Researcher: What is the target, and where does the antibody sit on it?

Modeller: It is a HicA-like toxin from an unclassified Woodruffvirus. The antibody Fv covers one face of a helix, the neighbouring strands and their loops. Every structure and outcome here comes from prediction, with no binding measurement behind it.

Researcher: The target sequence is: MMAGLRKDVDRILKRLEADYDCTVRSTGKDHWRVTRPGHQPITMSRTPSDQRVLRNIEADVRKYLGIDLKKRG

The starting Fv, numbered sequentially along each chain, is: VH: EVQLQESGAELMKPGASVKISCKATGYIFTHYQIEWIKQRPGHSLEWIGEINPMNGNTYYNEKVKGKVTFTADASSNTAYMQLSSLTSEDSAVYYCARLSSREDYWGQGTTLTVSS VL: DIELTQSPATLSVTPGDSVSLSCRASQSVIWLLHWYQQKSHESPRLLIKYISELQSGIPSRFSGSGSGTDFTLSINSVETEDFGVYFCQQIFEDPLTFGGGTKLDIK

In silico complex, binder last:
């Protein structure tokens, strides 16, 4: 379990809630469900195991929530 | 302005079924989930579950599986909760609510009384 | 299920007093903790989301703090319209759960 990846996921979730009116909720033991009004929900791991999870999150957020996380550096 | 209007109070006998409605106005119904919440007199709030009207997905508190069914009708902007096999433990006020936005919106509550 | 324990169960105060209401979780809910107010014969109302984010229209005398398992709702200089029941809620893990409530009564 990688603490730095958990903090990166947590930072993404807080940004989605604060800046894009998303709602974060747990689904079961190991996943977050994120909803944005008018969009399909996405899920992401609560305990990411490698950097590919972060890239997958960014892709899902772009595809399903319509949010480009890379635009803000 | 957003409003959630619930159906009226129900007096039911044990063993019956009841369907409570929640009509939404003032927003795009399919854009937001509807939560259902139970409150027995003098008790705390109990989350029953939610429905997403966009895709029909439902999530239930495990304690109510088999007792509760959610549906949503986009043509009438109305969410429904059906309770089956009623007992006195089902006597409560039932709220529908929209809680996935910057502001929360609640129905006025539907009082269900189950008595023999 | 995550249990939320609120204390005290009842708190009797005079308008103008400042109060703190406690909510303790049986396990960490990280930052996924909300506070609701319910006045007599009314639907609940969200006051604070995510520990400390005050909802629009809620007076600044309300504030929230805490982390992990210990959370506090504070009211600085209670007003007569603040009397009612306060519930904390966790959204960390299904089923979502509420605390048992703290009733704020006039002394």
């Amino acid at each position: 379990m990688m603490a730095g990846l958990r903090k990166d996921v947590d930072r993404i979730l807080k940004r989605l809630e604060a800046d894009y009116d998303c709602t974060v909720r747990s689904t079961g033991k190991d996943h977050w469900r994120v909803t944005r009004p008018g969009h399909q929900p996405i899920t992401m791991s609560r305990t990411p195991s490698d950097q590919r999870v972060l890239r997958n999150i960014e892709a899902d957020v772009r595809k399903y929530l319509g949010i480009d996380l890379k635009k803000r550096g | 302005e957003v409003q959630l209007q619930e159906s009226g109070a129900e007096l039911m006998k044990p063993g019956a079924s009841v369907k409570i409605s929640c009509k939404a106005t003032g927003y795009i119904f399919t854009h937001y989930q509807i939560e259902w919440i139970k409150q027995r007199p003098g008790h705390s709030l109990e989350w029953i579950g939610e429905i997403n009207p966009m895709n029909g997905n439902t999530y239930y508190n495990e304690k109510v599986k088999g007792k509760v069914t959610f549906t949503a009708d986009a043509s009438s902007n109305t969410a429904y909760m059906q309770l089956s096999s009623l007992t006195s433990e089902d006597s409560a006020v039932y709220y529908c609510a929209r809680l996935s936005s910057r502001e929360d919106y609640w129905g006025q509550g539907t009082t269900l009384t189950v008595s023999s | 299920d995550i249990e939320l324990t609120q204390s005290p169960a009842t708190l009797s105060v005079t308008p103008g007093d400042s109060v703190s209401l406690s909510c303790r979780a049986s396990q960490s809910v990280i930052w996924l903790l909300h506070w609701y107010q319910q006045k007599s014969h009314e639907s609940p109302r969200l006051l604070i989301k995510y520990i400390s984010e005050l909802q629009s229209g809620i007076p600044s005398r309300f504030s929230g703090s805490g982390s992990g398992t210990d959370f506090t709702l504070s009211i600085n200089s209670v007003e007569t319209e603040d009397f009612g029941v306060y519930f904390c809620q966790q959204i960390f893990e299904d089923p979502l759960t509420f605390g048992g409530g703290t009733k704020l009564d006039i002394k």

What does the heavy-chain substitution Y32P do?

Modeller: The modelled interaction gets much weaker. The tyrosine, in CDR-H1, rests against target P37, and with proline the antibody has no reliable placement. Proline removes the aromatic ring and restricts the backbone, either of which could unsettle the loop. The starting design remains the parent, the best so far and the basis for the next step.

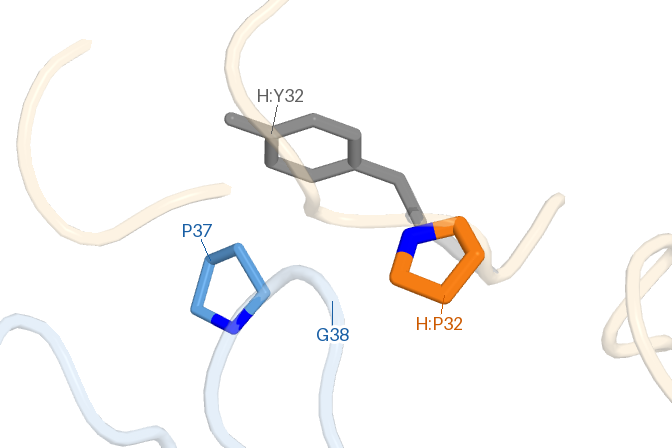
Heavy-chain Y32P is overlaid on the parent's pose, with the old side chain gray, the new one orange, and target P37 and G38 blue. Here and below, any dashes link polar atoms that lie close in one sampled model; the text counts only contacts that most of the models share.

Researcher: What about heavy-chain Y32K with light-chain I30S?

Modeller: That pair is far less likely to bind, by the model. In the parent these positions meet target P37 and W32 respectively, while the variant cannot be placed with confidence. Putting polar side chains at two nonpolar contacts may be the cause, but their effects cannot be separated.

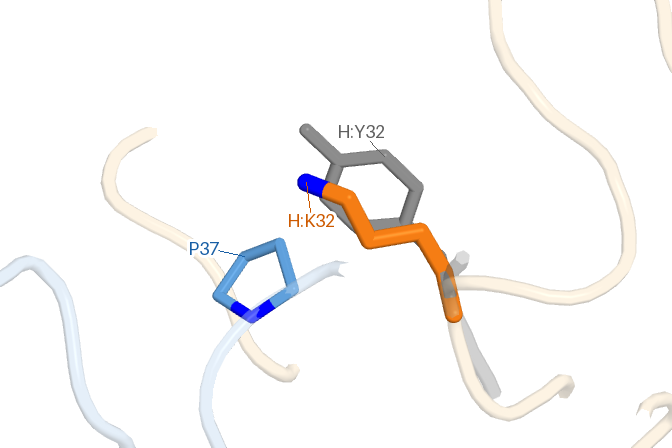
Heavy-chain Y32K is overlaid on the parent's pose beside target P37.

Researcher: And light-chain I30L alone?

Modeller: It comes out far ahead in the prediction and becomes the parent. Both side chains lie against target W32 from CDR-L1. Nearby, light-chain W31 switches its hydrogen bond from target D10 to E17, and heavy-chain S101 gains a backbone hydrogen bond to target D21. Leucine branches farther from the backbone, which may let the whole interface settle differently.

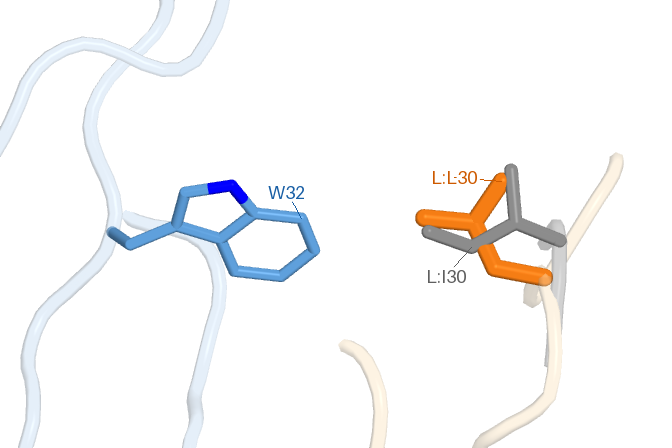
Light-chain I30L is shown with target W32.

Researcher: How do heavy-chain S100N and light-chain Y50Q fare together?

Modeller: They come out behind in the prediction. The serine in CDR-H3 only grazes target D21, whereas asparagine contacts target T23 and hydrogen-bonds to it through its own backbone. In CDR-L2, glutamine trades the tyrosine's packing against target E17 for a hydrogen bond. However, heavy-chain S101 loses its hydrogen bonds to target E17 and D21, which may outweigh those gains.

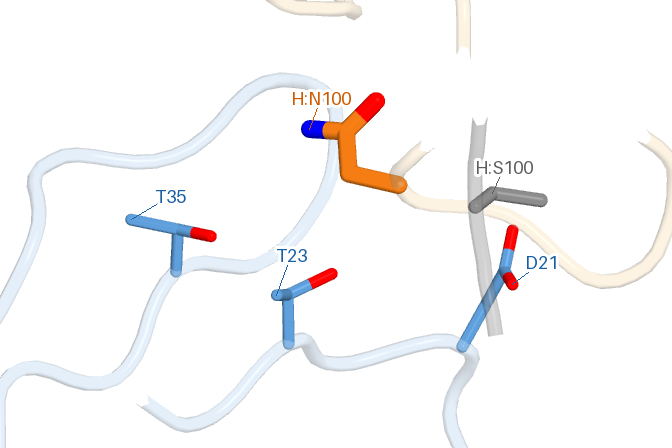
Heavy-chain S100N is shown with target D21, T23 and T35.

Researcher: What happens with heavy-chain S100G?

Modeller: The prediction is essentially unchanged. Serine brushes target D21, and glycine brushes D21 and T23, so this side chain seems to contribute little. The parent keeps serine.

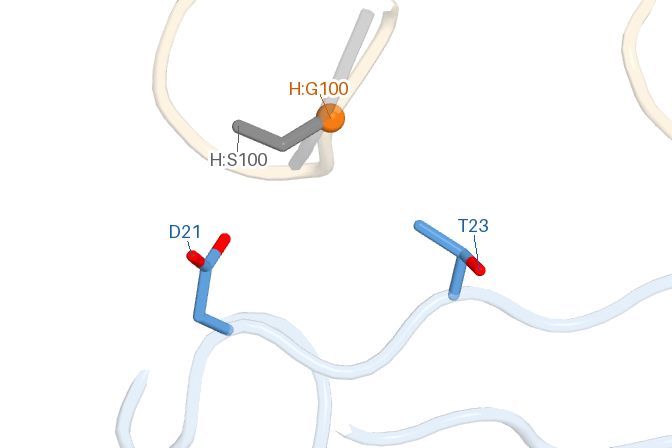
Heavy-chain S100G appears beside target D21 and T23.

Researcher: And heavy-chain Y32F with light-chain L96V?

Modeller: The modelled interaction gets weaker. Phenylalanine still meets target P37, and valine in CDR-L3 still meets target R25. The losses are in CDR-H3, where hydrogen bonds disappear from heavy-chain S101 to target E17 and D21, and from heavy-chain R102 to the backbone of target D19. Even conservative substitutions can apparently disturb contacts elsewhere.

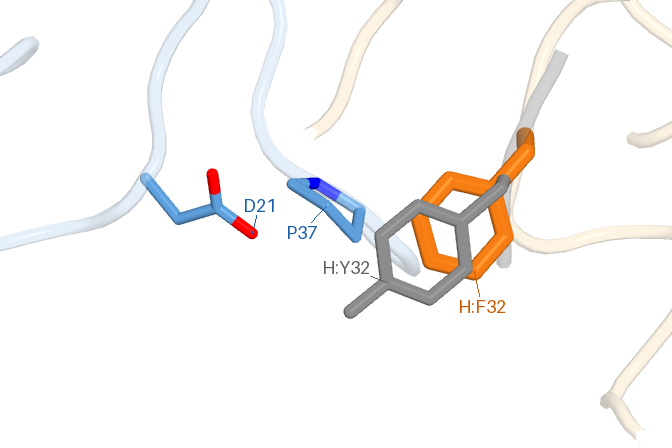
Heavy-chain Y32F is shown with target D21 and P37.

Researcher: What about heavy-chain H31F with light-chain I91V?

Modeller: This design is more likely to bind, by the model, and both substitutions pass into the parent. Phenylalanine in CDR-H1 keeps the histidine's contacts with target P37 and G38, including the backbone-to-backbone hydrogen bond with G38. Valine in CDR-L3, like isoleucine, only skims target V24 and R25. A less polar ring may suit the proline-glycine surface, but the unchanged contacts neither explain the gain nor assign it to one substitution.

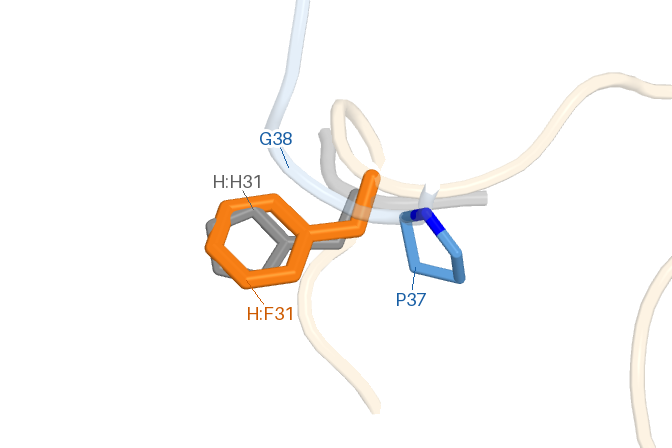
Heavy-chain H31F appears with target P37 and G38.

Researcher: What does heavy-chain S100G do in this parent?

Modeller: It comes out level in the prediction. Serine lightly touches target D21 and T23, and glycine only T23. Heavy-chain E35 gains a salt bridge with target R25, with no evident net benefit, so serine stays.

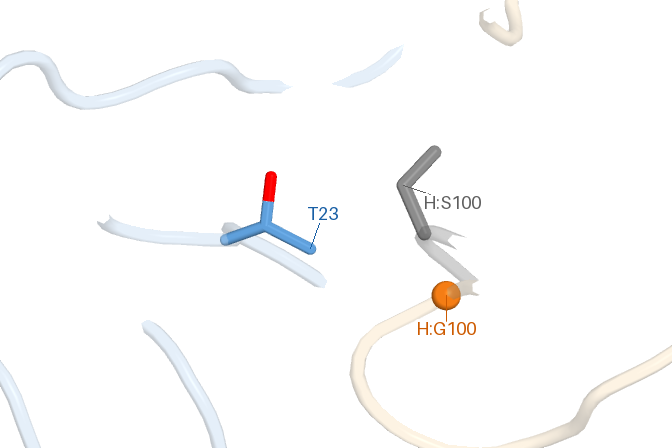
Heavy-chain S100G is shown beside target T23.

Researcher: And heavy-chain Q33S?

Modeller: Predicted binding stays about the same. This CDR-H1 glutamine just reaches target T35, and the shorter serine makes no lasting contact, suggesting that the touch matters little. The parent is retained.

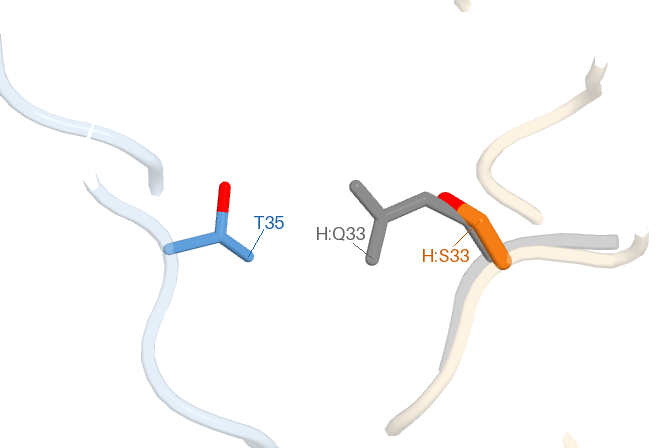
Heavy-chain Q33S is shown with target T35.

Researcher: The next step combines heavy-chain S100G and D104V. What is the result?

Modeller: The modelled interaction holds steady, and neither is kept. Position 100 stays at the fringe of target D21 and T23, while neither aspartate nor valine at 104 consistently reaches the target. That CDR-H3 charge appears dispensable for the interface.

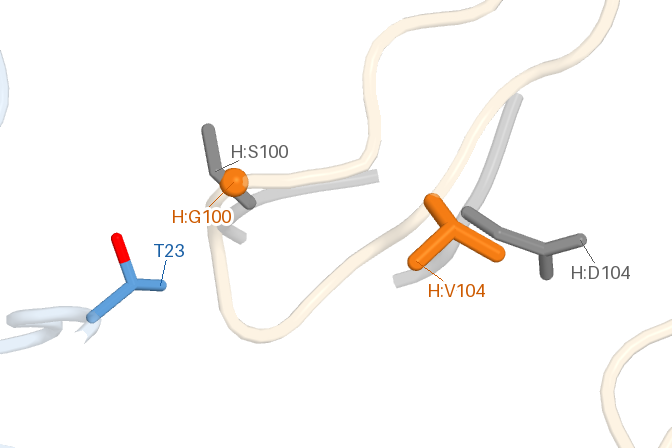
Heavy-chain S100G and D104V appear with target T23.

Researcher: How does light-chain Y50H compare?

Modeller: It roughly ties with the parent in the prediction and is not adopted. Histidine keeps the ring contact with target E17 and adds a hydrogen bond, but light-chain W31 stops packing against that glutamate. The gain and loss may cancel.

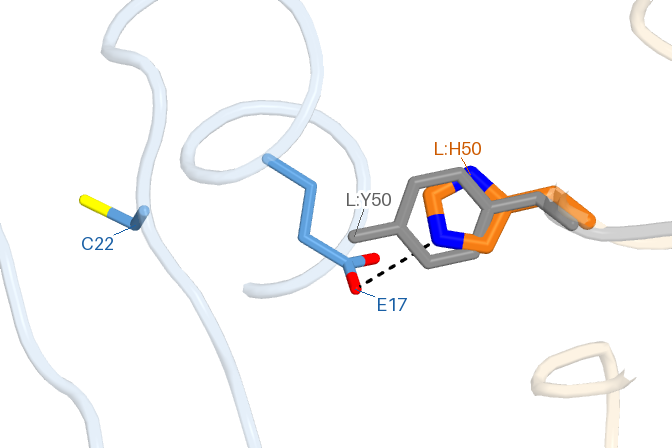
Light-chain Y50H is shown with target E17 and C22.

Researcher: And heavy-chain F31Y with heavy-chain N55H?

Modeller: They leave the design about as likely to bind, by the model, so the parent stands. Tyrosine preserves the contacts with target P37 and G38, backbone hydrogen bond included. In CDR-H2, the asparagine's hydrogen bond to target Q40 gives way to a glancing histidine contact with Q40 and P41, so that bond seems inessential.

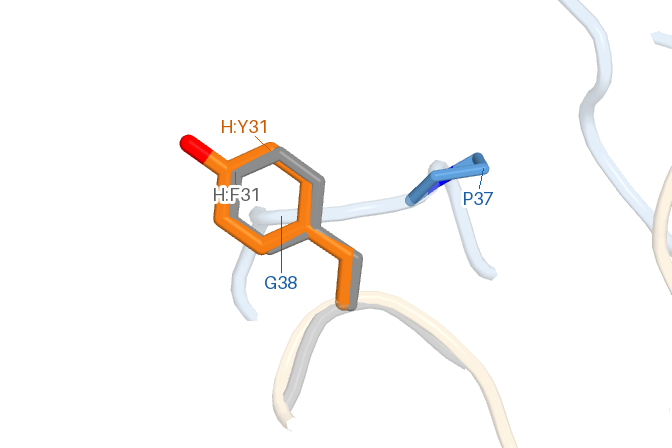
Heavy-chain F31Y appears beside target P37 and G38.

Researcher: What about heavy-chain Q33T with light-chain V91L?

Modeller: The pair falls far behind in the prediction. Threonine loses the faint contact with target T35, while leucine presses against target R25, which valine only skims. Heavy-chain E35 gains a salt bridge to target R25, and light-chain Y50 a hydrogen bond to target E17. Yet light-chain L32 loses its packing against target V24, as do light-chain F92 and E93 against target S26. The bulkier leucine might push the light chain off that strand, though neither substitution is tested alone.

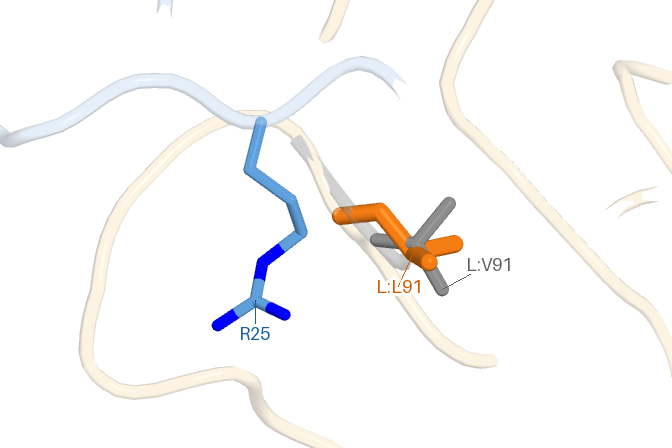
Light-chain V91L is shown with target R25.

Researcher: How about heavy-chain Y59F with light-chain D94E?

Modeller: There is little change in the prediction, and the parent stays. Phenylalanine in CDR-H2 touches target R33 more lightly than tyrosine does. In CDR-L3, aspartate forms salt bridges with target R25 and R33, whereas the longer glutamate keeps only R33. Light-chain W31 and E93 lose packing against target E17 and S26 respectively, perhaps offset by a new hydrogen bond from heavy-chain Y32 to target D21.

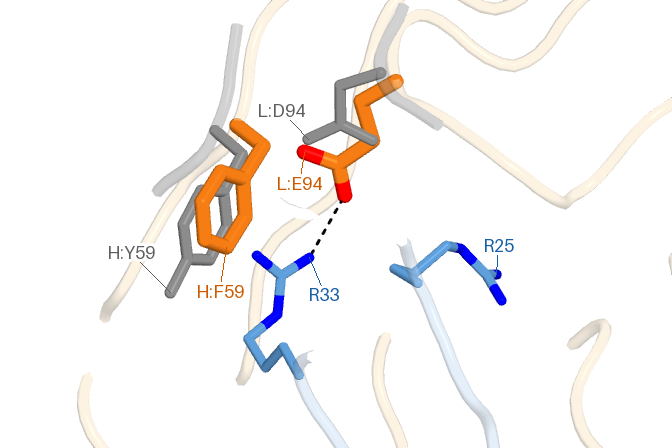
Light-chain D94E and heavy-chain Y59F appear with target R25 and R33.

Researcher: And heavy-chain Y32R with light-chain E93I?

Modeller: Binding becomes less likely, by the model. Arginine keeps the contact with target P37 and adds a salt bridge to target D21, while isoleucine has a looser hold on target S26 than glutamate does. Heavy-chain E35 also pairs with target R25, and light-chain W31 meets target W32. These gains leave the outcome poorly explained, though stripping water from charged groups can cost more than a salt bridge returns.

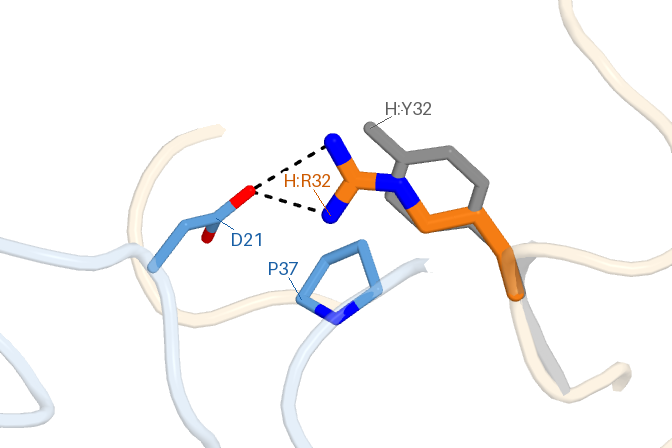
Heavy-chain Y32R is shown with target D21 and P37.

Researcher: What do heavy-chain F31Y and light-chain L30Y do together?

Modeller: They weaken the modelled interaction. Heavy-chain Y31 still covers target P37 and G38 but loses the backbone hydrogen bond, and light-chain Y30 still meets target W32. Light-chain L32 and E93 lose their packing against target V24 and S26, and light-chain D94 its salt bridge with target R33. Since F31Y is tolerated alongside N55H, the larger ring at light-chain 30 is the likelier cause, although this step does not isolate it.

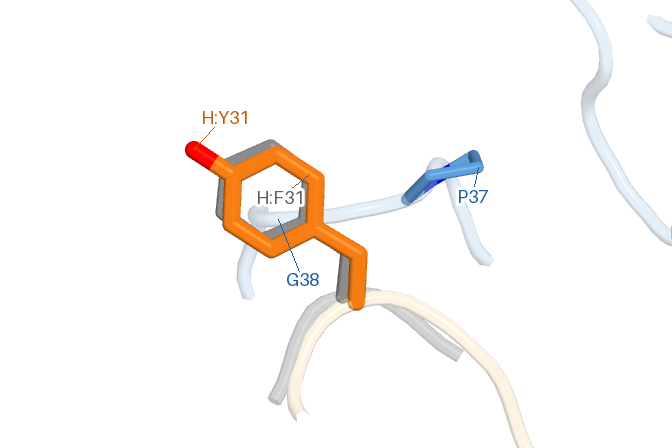
Heavy-chain F31Y is shown against target P37 and G38.

Researcher: Which design is best overall?

Modeller: The one carrying light-chain I30L and I91V with heavy-chain H31F. It comes out far ahead of the start in the prediction, with a confidently modelled interface. Its sequence is: VH: EVQLQESGAELMKPGASVKISCKATGYIFTFYQIEWIKQRPGHSLEWIGEINPMNGNTYYNEKVKGKVTFTADASSNTAYMQLSSLTSEDSAVYYCARLSSREDYWGQGTTLTVSS VL: DIELTQSPATLSVTPGDSVSLSCRASQSVLWLLHWYQQKSHESPRLLIKYISELQSGIPSRFSGSGSGTDFTLSINSVETEDFGVYFCQQVFEDPLTFGGGTKLDIK

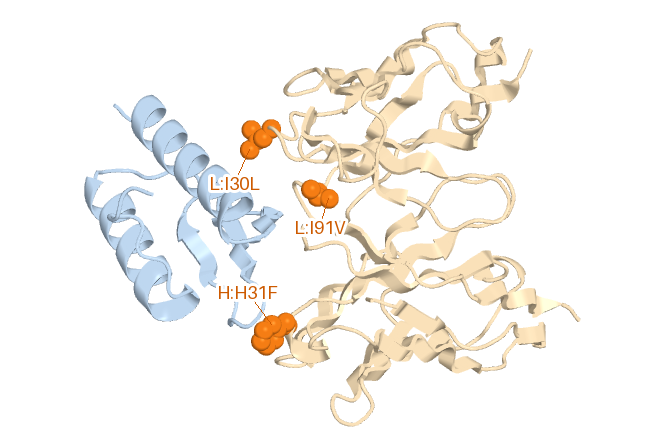
The whole final complex shows the target in pale blue, the binder in pale orange, and side chains that differ from the start as orange spheres.

Researcher: So what does this target want from a binder?

Modeller: The predictions favor nonpolar contact at two patches. Target W32 takes leucine at light-chain 30, the clearest single gain, supported by light-chain L32 and F92. Target P37 and G38 take aromatic rings, heavy-chain F31 and Y32, with a backbone hydrogen bond to G38. In the favored model, acidic heavy-chain E50 and light-chain D94 pair with target R25 and R33, while light-chain W31 lies along the helix and hydrogen-bonds to target E17.

The predictions tolerate glycine at heavy-chain 100, serine at heavy-chain 33 and histidine at light-chain 50. They disfavor every design that replaces heavy-chain Y32, and those with serine or tyrosine at light-chain 30 or leucine at light-chain 91, although most of that evidence comes from paired substitutions. Overall, they favor keeping the light chain close against target V24 through S26 over adding hydrogen bonds or salt bridges at that contact's expense.